Mutating a minibinder against an arsenate reductase family protein

The target was an arsenate reductase family protein from Bacillota, possibly a single domain of it.

Target sequence: MKTLFICYPKCSTCQKAKKHLIEAAVEFEEQHIVNSTPTSEQLKKYHEMSGLPLKRLFNTSGNSYKALNLKDKFDSLSDQEAYDLLASDGMLIKRPILVLENQVFFGYNKDQWPQ

Starting binder sequence: MSLRRRIRKIRIMRKLRKIKKILDVYNEIAQKGDLSKEELELLKEEMEIINKEFSKVLDEWFEVLKGEEGKEEVEDVDDKISNIFYMIEKQEQ

Here is the predicted structure of the unmutated complex.
């Protein structure tokens, strides 16, 4: 499968992450996280491939997260409810997402991404 | 932590706080949603300027603090900028 980089183009962290991939000569397809938001089914798959706790998929610093008062409500969400919520609003999703063959990253980590 | 690194961290955090104060104002302006097309373009131009300033701070943060120390503060500013751009784009549609 082709490497997929999912981001918000105006986000400076996403821009730095994109530069990282280019400098590492990683071939990738780019997907706009708002205009082409991952579906709930895709998010479930990415979550499973990331090995992260479900909360790490959320942009907890974002206006959408705060407006939904998710800090107090998170533990009451089922996994499926969380995936549906993330799919409903691309700004709610932790970005960028890097989808590799056998691993998915949420958020840019300079040390852990392909060098 | 060496004195040089401590001073560089202080400078990075000061720059972030300055940017954040400006973003709080622009966020309020964008949230009202009553901007004309010309006013939206002006705000967009200001946001591009502040985003370039933030991009320089990001470079320094990765170099000096290795993308770790102060991460919550960096992510907060990054997200505020993105949210303001998002609000502008929604109003342009």
């Amino acid at each position: 499968m082709k490497t997929l980089f999912i981001c918000y183009p105006k986000c400076s962290t996403c821009q730095k992450a994109k530069k990282h991939l280019i400098e590492a000569a990683v071939e990738f397809e780019e997907q706009h996280i708002v205009n082409s938001t991952p579906t709930s089914e895709q998010l479930k798959k990415y979550h499973e491939m990331s090995g992260l706790p479900l909360k790490r998929l959320f942009n907890t610093s974002g206006n959408s997260y705060k407006a939904l008062n998710l800090k107090d409500k998170f533990d009451s969400l089922s996994d499926q409810e969380a995936y549906d919520l993330l799919a409903s609003d691309g700004m709610l999703i932790k970005r960028p997402i890097l989808v590799l063959e056998n691993q998915v990253f949420f958020g840019y980590n300079k040390d852990q991404w392909p060098q | 932590m060496s004195l040089r690194r401590r001073i560089r961290k202080i400078r990075i955090m000061r720059k972030l706080r300055k940017i954040k104060k400006i973003l709080d104002v622009y966020n309020e302006i964008a949230q009202k949603g009553d901007l004309s097309k010309e006013e939206l373009e002006l705000l967009k131009e200001e946001m591009e300027i502040i985003n370039k300033e933030f991009s320089k701070v990001l470079d320094e943060w990765f170099e000096v603090l290795k993308g770790e120390e102060g991460k919550e503060e960096v992510e907060d500013v990054d997200d505020k900028i993105s949210n303001i751009f998002y609000m502008i784009e929604k109003q342009e549609q």

All structures and outcomes described here were predicted by a model, and none was measured in an experiment.

The first mutant carried D79S in the binder's third helix. D79 had formed a salt bridge with target R95, hydrogen-bonded to N59 and the G62 backbone, and rested against S61. The modelled interaction was essentially unchanged, and the starting design remained the parent sequence. Serine kept the contacts with N59, S61 and G62 but lost R95, suggesting that a charge was not essential here.

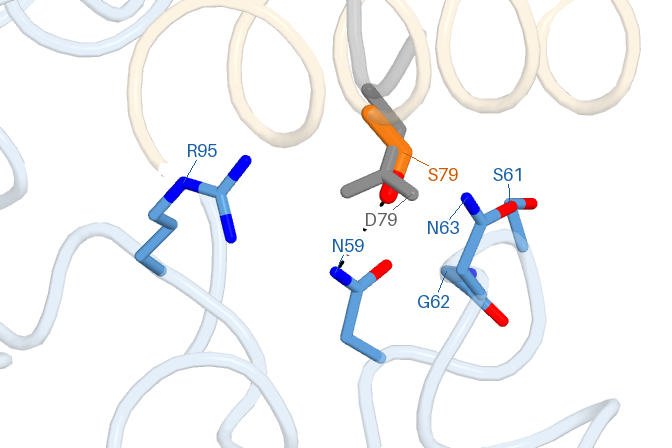
D79S beside target N59, S61, G62 and R95, with the old side chain gray, the new one orange and target residues blue. Here and below, any dashes link polar atoms that lie close in one sampled model; some don't hold up in repeat predictions, and the text doesn't count them.

S55L, in the binder's second helix, replaced a serine that hydrogen-bonded to target K16. The modelled interaction became much weaker, and the mutation was dropped. Leucine lay against target S12 and Q15 instead, while binder N51 lost its bond to the target K10 backbone and binder F85 left target Y8. The larger side chain probably crowded a close approach between the proteins.

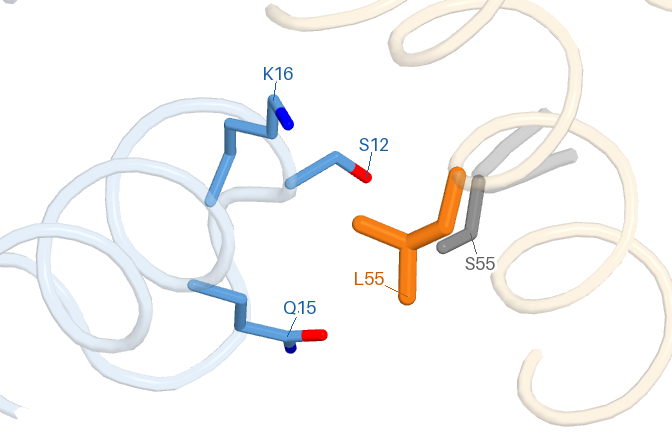
S55L with target S12, Q15 and K16.

E75W and D78S were made together in the third helix. E75 had formed a salt bridge with target K94, and D78 had hydrogen-bonded to the target's S12 and T13 backbone and the T13 side chain. This pair weakened the modelled interaction greatly and was discarded. Tryptophan lay across target T13, K94 and R95, while serine bonded only to T13. A carboxylate suits the exposed backbone NH groups at the start of a helix, so losing that fit may have been costly, although the bulky tryptophan could also have been responsible.

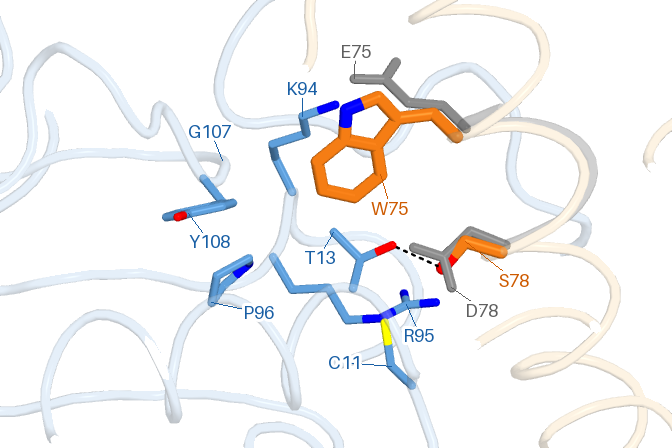
E75W and D78S near target C11, T13, K94, R95 and Y108.

The next mutant combined K56P in the second helix with D79N. K56 had no persistent contact with the target, whereas D79 touched target N59, S61, G62 and R95. The modelled interaction grew stronger, and this became the parent sequence. Asparagine hydrogen-bonded to N59 and R95 and sat against S61 and G62, so a neutral amide appeared to suit this polar patch. Proline made no lasting target contact but could have altered the shape of its helix. Neither mutation was tested alone, so the credit could not be assigned.

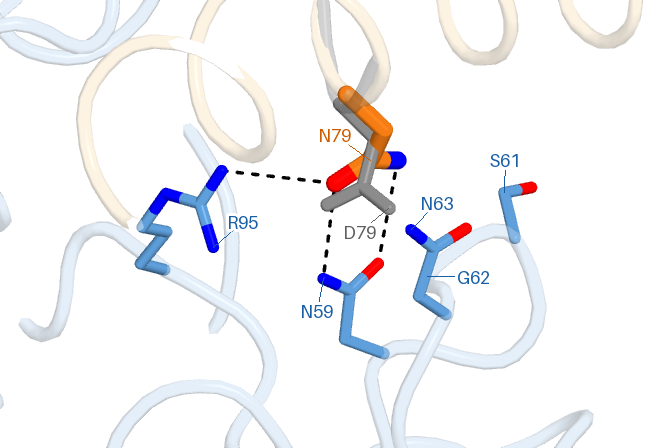
D79N among target N59, S61, G62, N63 and R95.

N51M changed a second-helix asparagine that hydrogen-bonded to target S12 in the new parent sequence. The result was a stronger modelled interaction, and N51M was carried forward with K56P and D79N. Methionine gave up the hydrogen bond and settled against target K10. Much of a lysine side chain is hydrocarbon, and covering it with a flexible nonpolar residue was probably worth more than the polar contact.

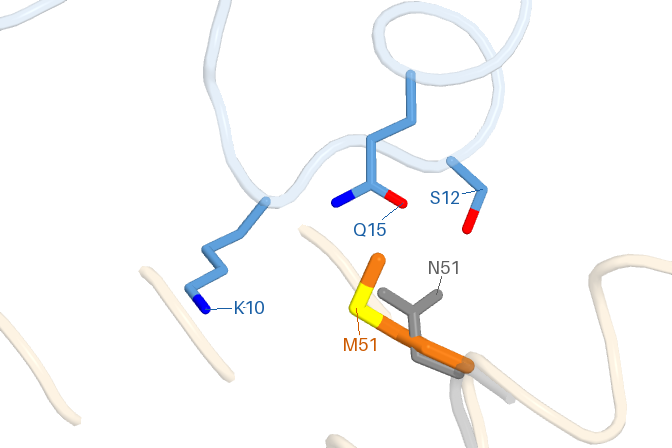
N51M with target K10, S12 and Q15.

F62Y and N79L came next. F62, in the second helix, had rested against target Y108, and N79 had hydrogen-bonded to target N59 and R95. The modelled interaction weakened, so the parent sequence was kept. Tyrosine preserved the Y108 contact, but leucine only touched N59 and S61, and binder N83 lost its hydrogen bond to target N63. A side chain unable to hydrogen-bond in this polar patch was the likelier cause, though the pair did not isolate it.

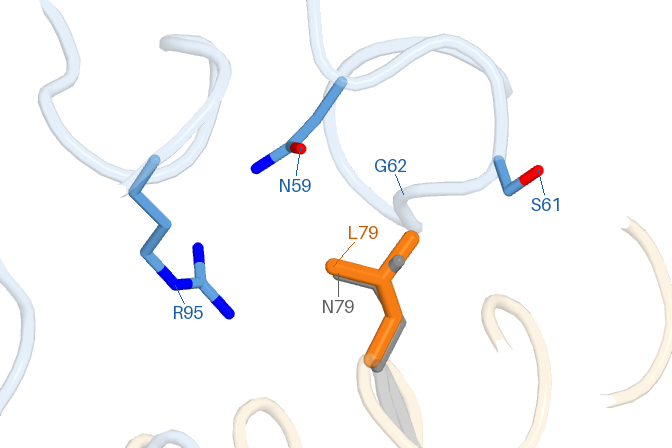
N79L with target N59, S61, G62 and R95.

E75Q removed the charge from a glutamate that, in the parent sequence, hydrogen-bonded to target S61 and formed a salt bridge with K94. It made no clear difference to the modelled interaction and was not adopted. Glutamine only grazed those two residues, suggesting that the glutamate's bonds added little, perhaps because water competed for them.

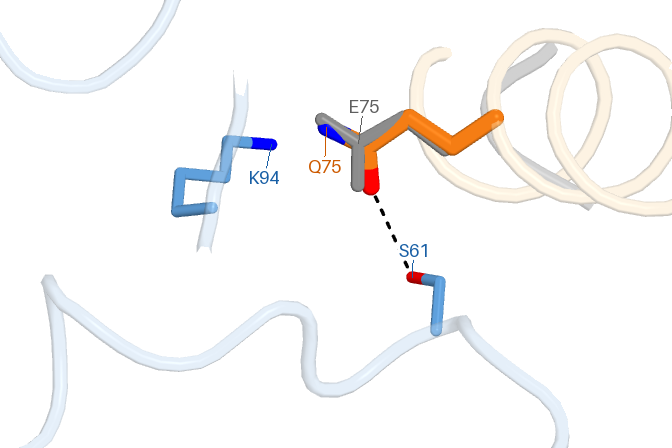
E75Q near target S61 and K94.

Another mutant paired E53K with E75D. E53, in the second helix, had no regular partner on the target, and E75 reached target S61 and K94. The modelled interaction stayed about level, leaving the parent sequence in place. K53 likewise made no lasting contact, the shorter aspartate scarcely reached S61 or K94, and binder K71 came near the like-charged target K94. Again the salt bridge appeared dispensable.

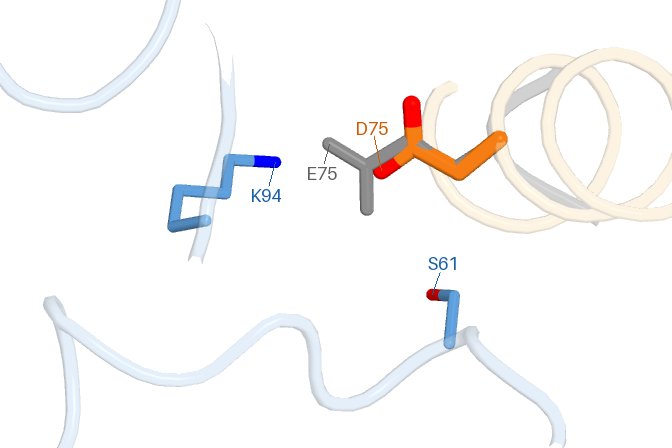
E75D near target S61 and K94.

S82I replaced a third-helix serine that sat against target Y8 and hydrogen-bonded to R95. A much weaker modelled interaction followed, and the mutation was rejected. Isoleucine touched target Y8, C11, M91 and R95, but binder Y86 and E89 both lost contacts with Y8. The branched side chain probably took up too much room and displaced its neighbours, so touching more of the target did not mean fitting it better.

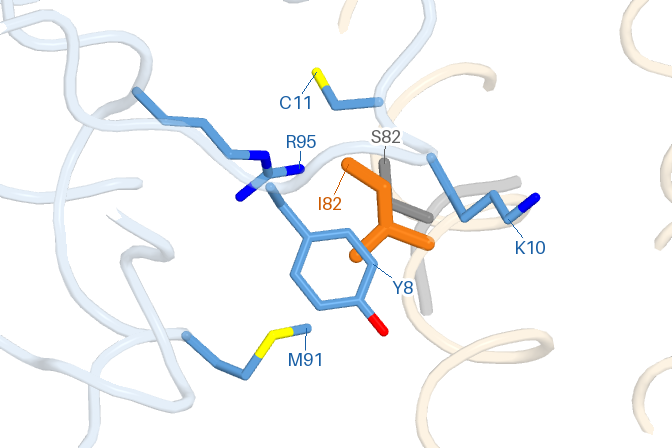
S82I among target Y8, K10, C11, M91 and R95.

S55A took the hydroxyl off the serine that hydrogen-bonded to target K16. The modelled interaction held steady, and the parent sequence stayed. Alanine had no persistent target contact, while binder M51 gained one with target Q15. Read alongside S55L, this suggested that small size mattered more here than hydrogen bonding.

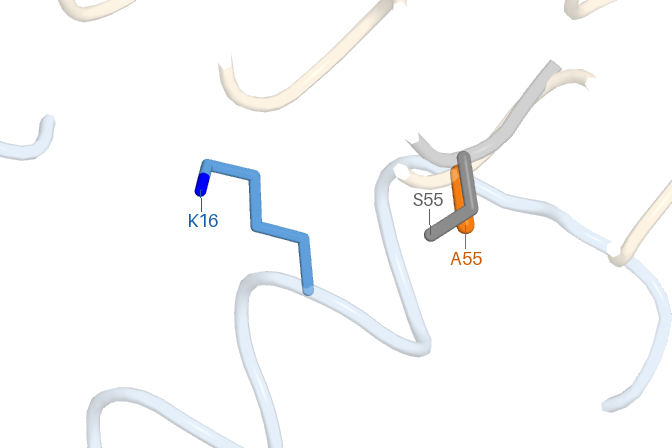
S55A beside target K16.

L58Q put a polar residue in place of a second-helix leucine lying against target S12 and K16. There was little change in the modelled interaction, and the mutation was not kept. Glutamine stayed against K16 and hydrogen-bonded to target S12 and T13, which may have repaid the loss of nonpolar surface.

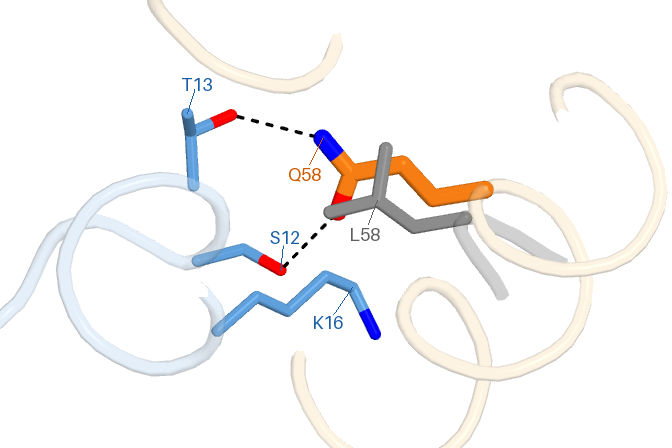
L58Q with target S12, T13 and K16.

F62L was then combined with D78E. F62 had touched target Y108, and D78 had hydrogen-bonded to target T13 and the S12 backbone. The modelled interaction came out weaker, and both were set aside. Leucine no longer held the Y108 contact, whereas glutamate kept the aspartate's hydrogen bonds and also reached target C11 and the T13 backbone. Either the missing aromatic ring or the strain of fitting a longer acid could have explained the loss.

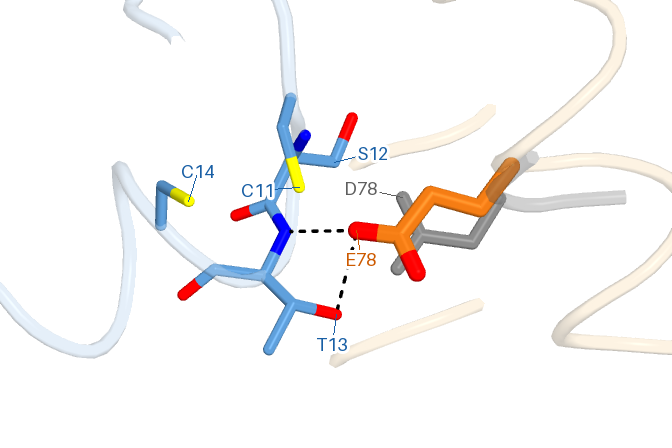
D78E with target C11, S12, T13 and C14.

D78Y and F85Y, both in the third helix, replaced the aspartate bonded to target S12 and T13 and a phenylalanine resting against target K10. The modelled interaction was far weaker, and the parent sequence was retained. The binder could not be placed on the target reliably, so no new contacts could be read. Exchanging a small acid for a large ring was the more drastic change and the likelier cause, but F85Y was not tested separately.

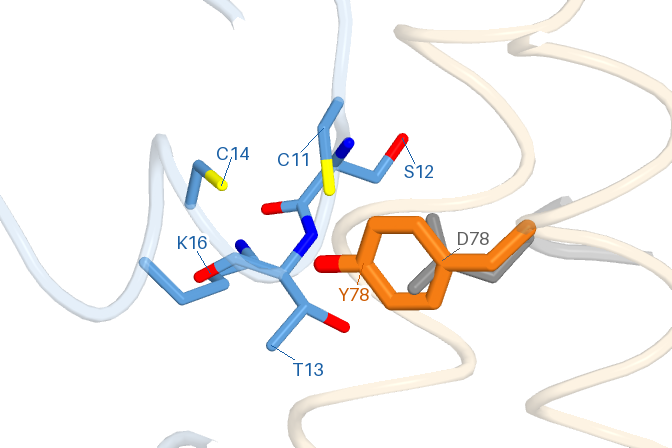
D78Y laid onto the parent sequence's pose, with target C11, S12, T13, C14 and K16.

E48F replaced a second-helix glutamate that formed a salt bridge with target K10. The modelled interaction was neither clearly stronger nor weaker, and E48 was kept. Phenylalanine lay along K10, and binder E89 formed a salt bridge with that lysine instead, which may have compensated.

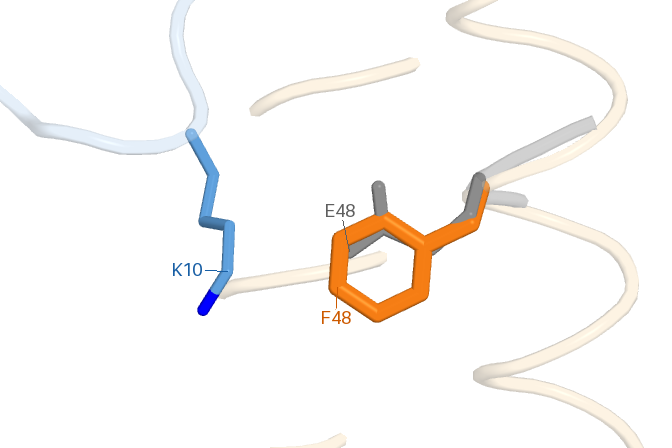
E48F beside target K10.

Y86F removed the hydroxyl from a third-helix tyrosine that touched target V34 and M91 and made a backbone hydrogen bond with Y8. The strength of the modelled interaction hardly moved, and the parent sequence stood. Phenylalanine preserved all these contacts, so the hydroxyl seemed unnecessary on this nonpolar patch.

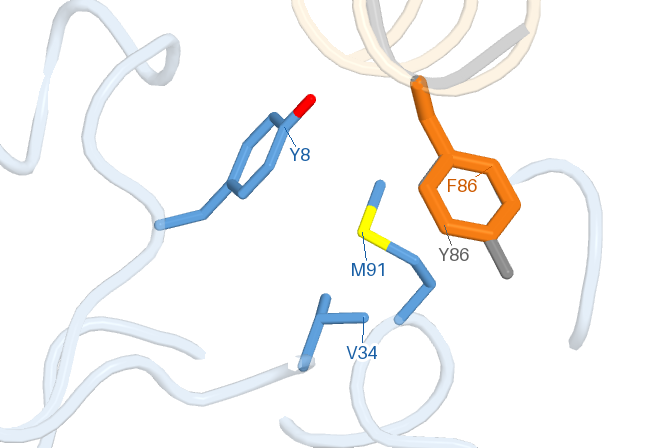
Y86F with target Y8, V34 and M91.

E75D was also made alone, shortening the glutamate that reached target S61 and K94. It left the modelled interaction much as before and was not carried forward. Aspartate again only brushed those residues, and binder K71 again approached K94. This made it unlikely that E53K had masked a large effect in the earlier pair.

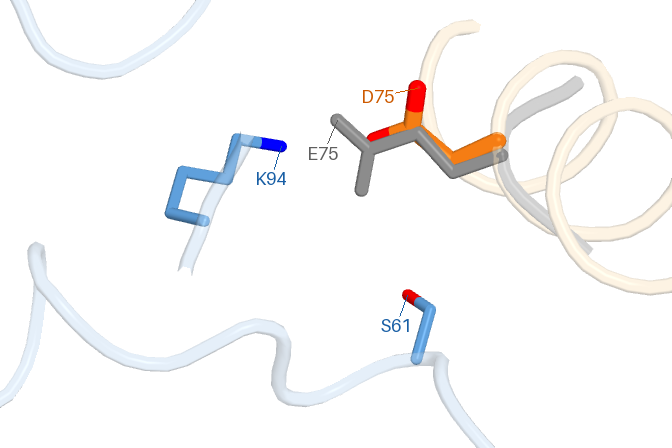
E75D on its own, with target S61 and K94.

F62Y returned, this time with E89Y in the third helix. F62 had lain against target Y108, and E89 had touched and hydrogen-bonded to target Y8. The modelled interaction was comparable to that of the parent sequence, which was kept. Y62 maintained the Y108 contact, and Y89 hydrogen-bonded to target N35 instead of Y8. The apparent tolerance of F62Y pointed further toward N79L as the cause of the earlier weakening.

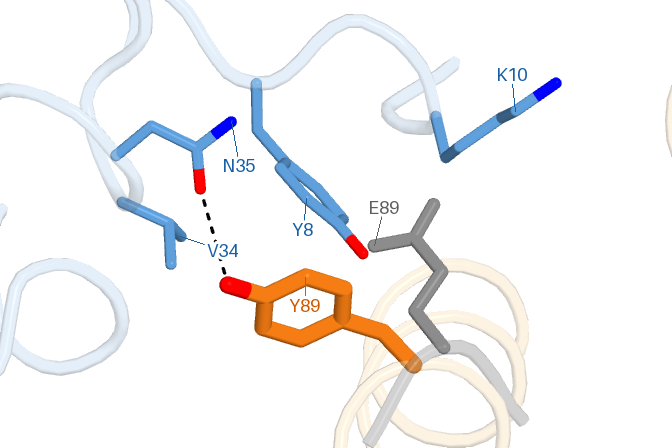
E89Y near target Y8, K10, V34 and N35.

S82A was paired with E89I. Both old residues had touched target Y8, with S82 hydrogen-bonding to target R95 and E89 to Y8 itself. No real change appeared in the modelled interaction, and neither mutation was adopted. Alanine fitted against target Y8 and C11, isoleucine made only slight contact with Y8, and binder M51 gained contacts with target C11 and Q15. Set beside S82I, this suggested that position 82 needed a small residue more than a hydroxyl.

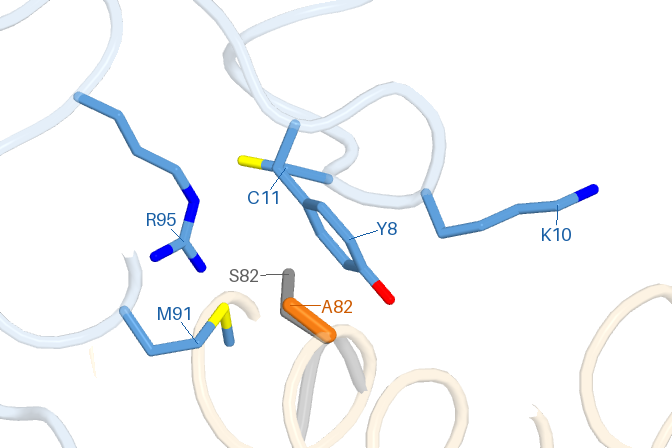
S82A among target Y8, K10, C11, M91 and R95.

The best design overall carried N51M, K56P and D79N. Its modelled interaction was much stronger than that of the starting design, and its interface was predicted with confidence.

Final binder sequence: MSLRRRIRKIRIMRKLRKIKKILDVYNEIAQKGDLSKEELELLKEEMEIIMKEFSPVLDEWFEVLKGEEGKEEVEDVDNKISNIFYMIEKQEQ

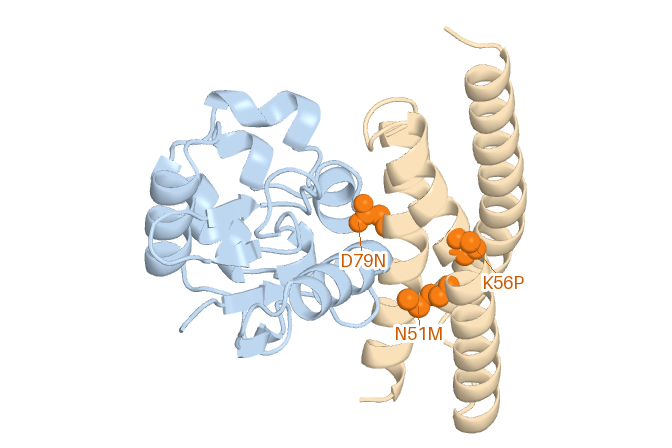
The final complex, with the target pale blue, the binder pale orange and the side chains that differ from the start shown as orange spheres.

The predictions favored a binder whose second and third helices fit closely around target Y8 to K16 and reach the polar patch of N59, S61, G62 and R95. They favored methionine at binder position 51 against target K10, and a hydrogen-bonding residue at 79, where asparagine did best in company with K56P. Positions 55 and 82 suited serine or alanine. Aspartate at 78, facing target S12 and T13, looked worth keeping, since every replacement weakened the modelled interaction, although each came with a second mutation. Aromatic rings were compatible with position 62 against target Y108 and with position 86 against V34 and M91, with or without a hydroxyl.

Positions 48, 58 and 89 accepted quite different chemistry, and the salt bridge from 75 was dispensable. The predictions argued most clearly against bulky side chains at 55 and 82 and, on the evidence of paired mutations only, against leucine at 62 or 79 and large rings at 75 or 78.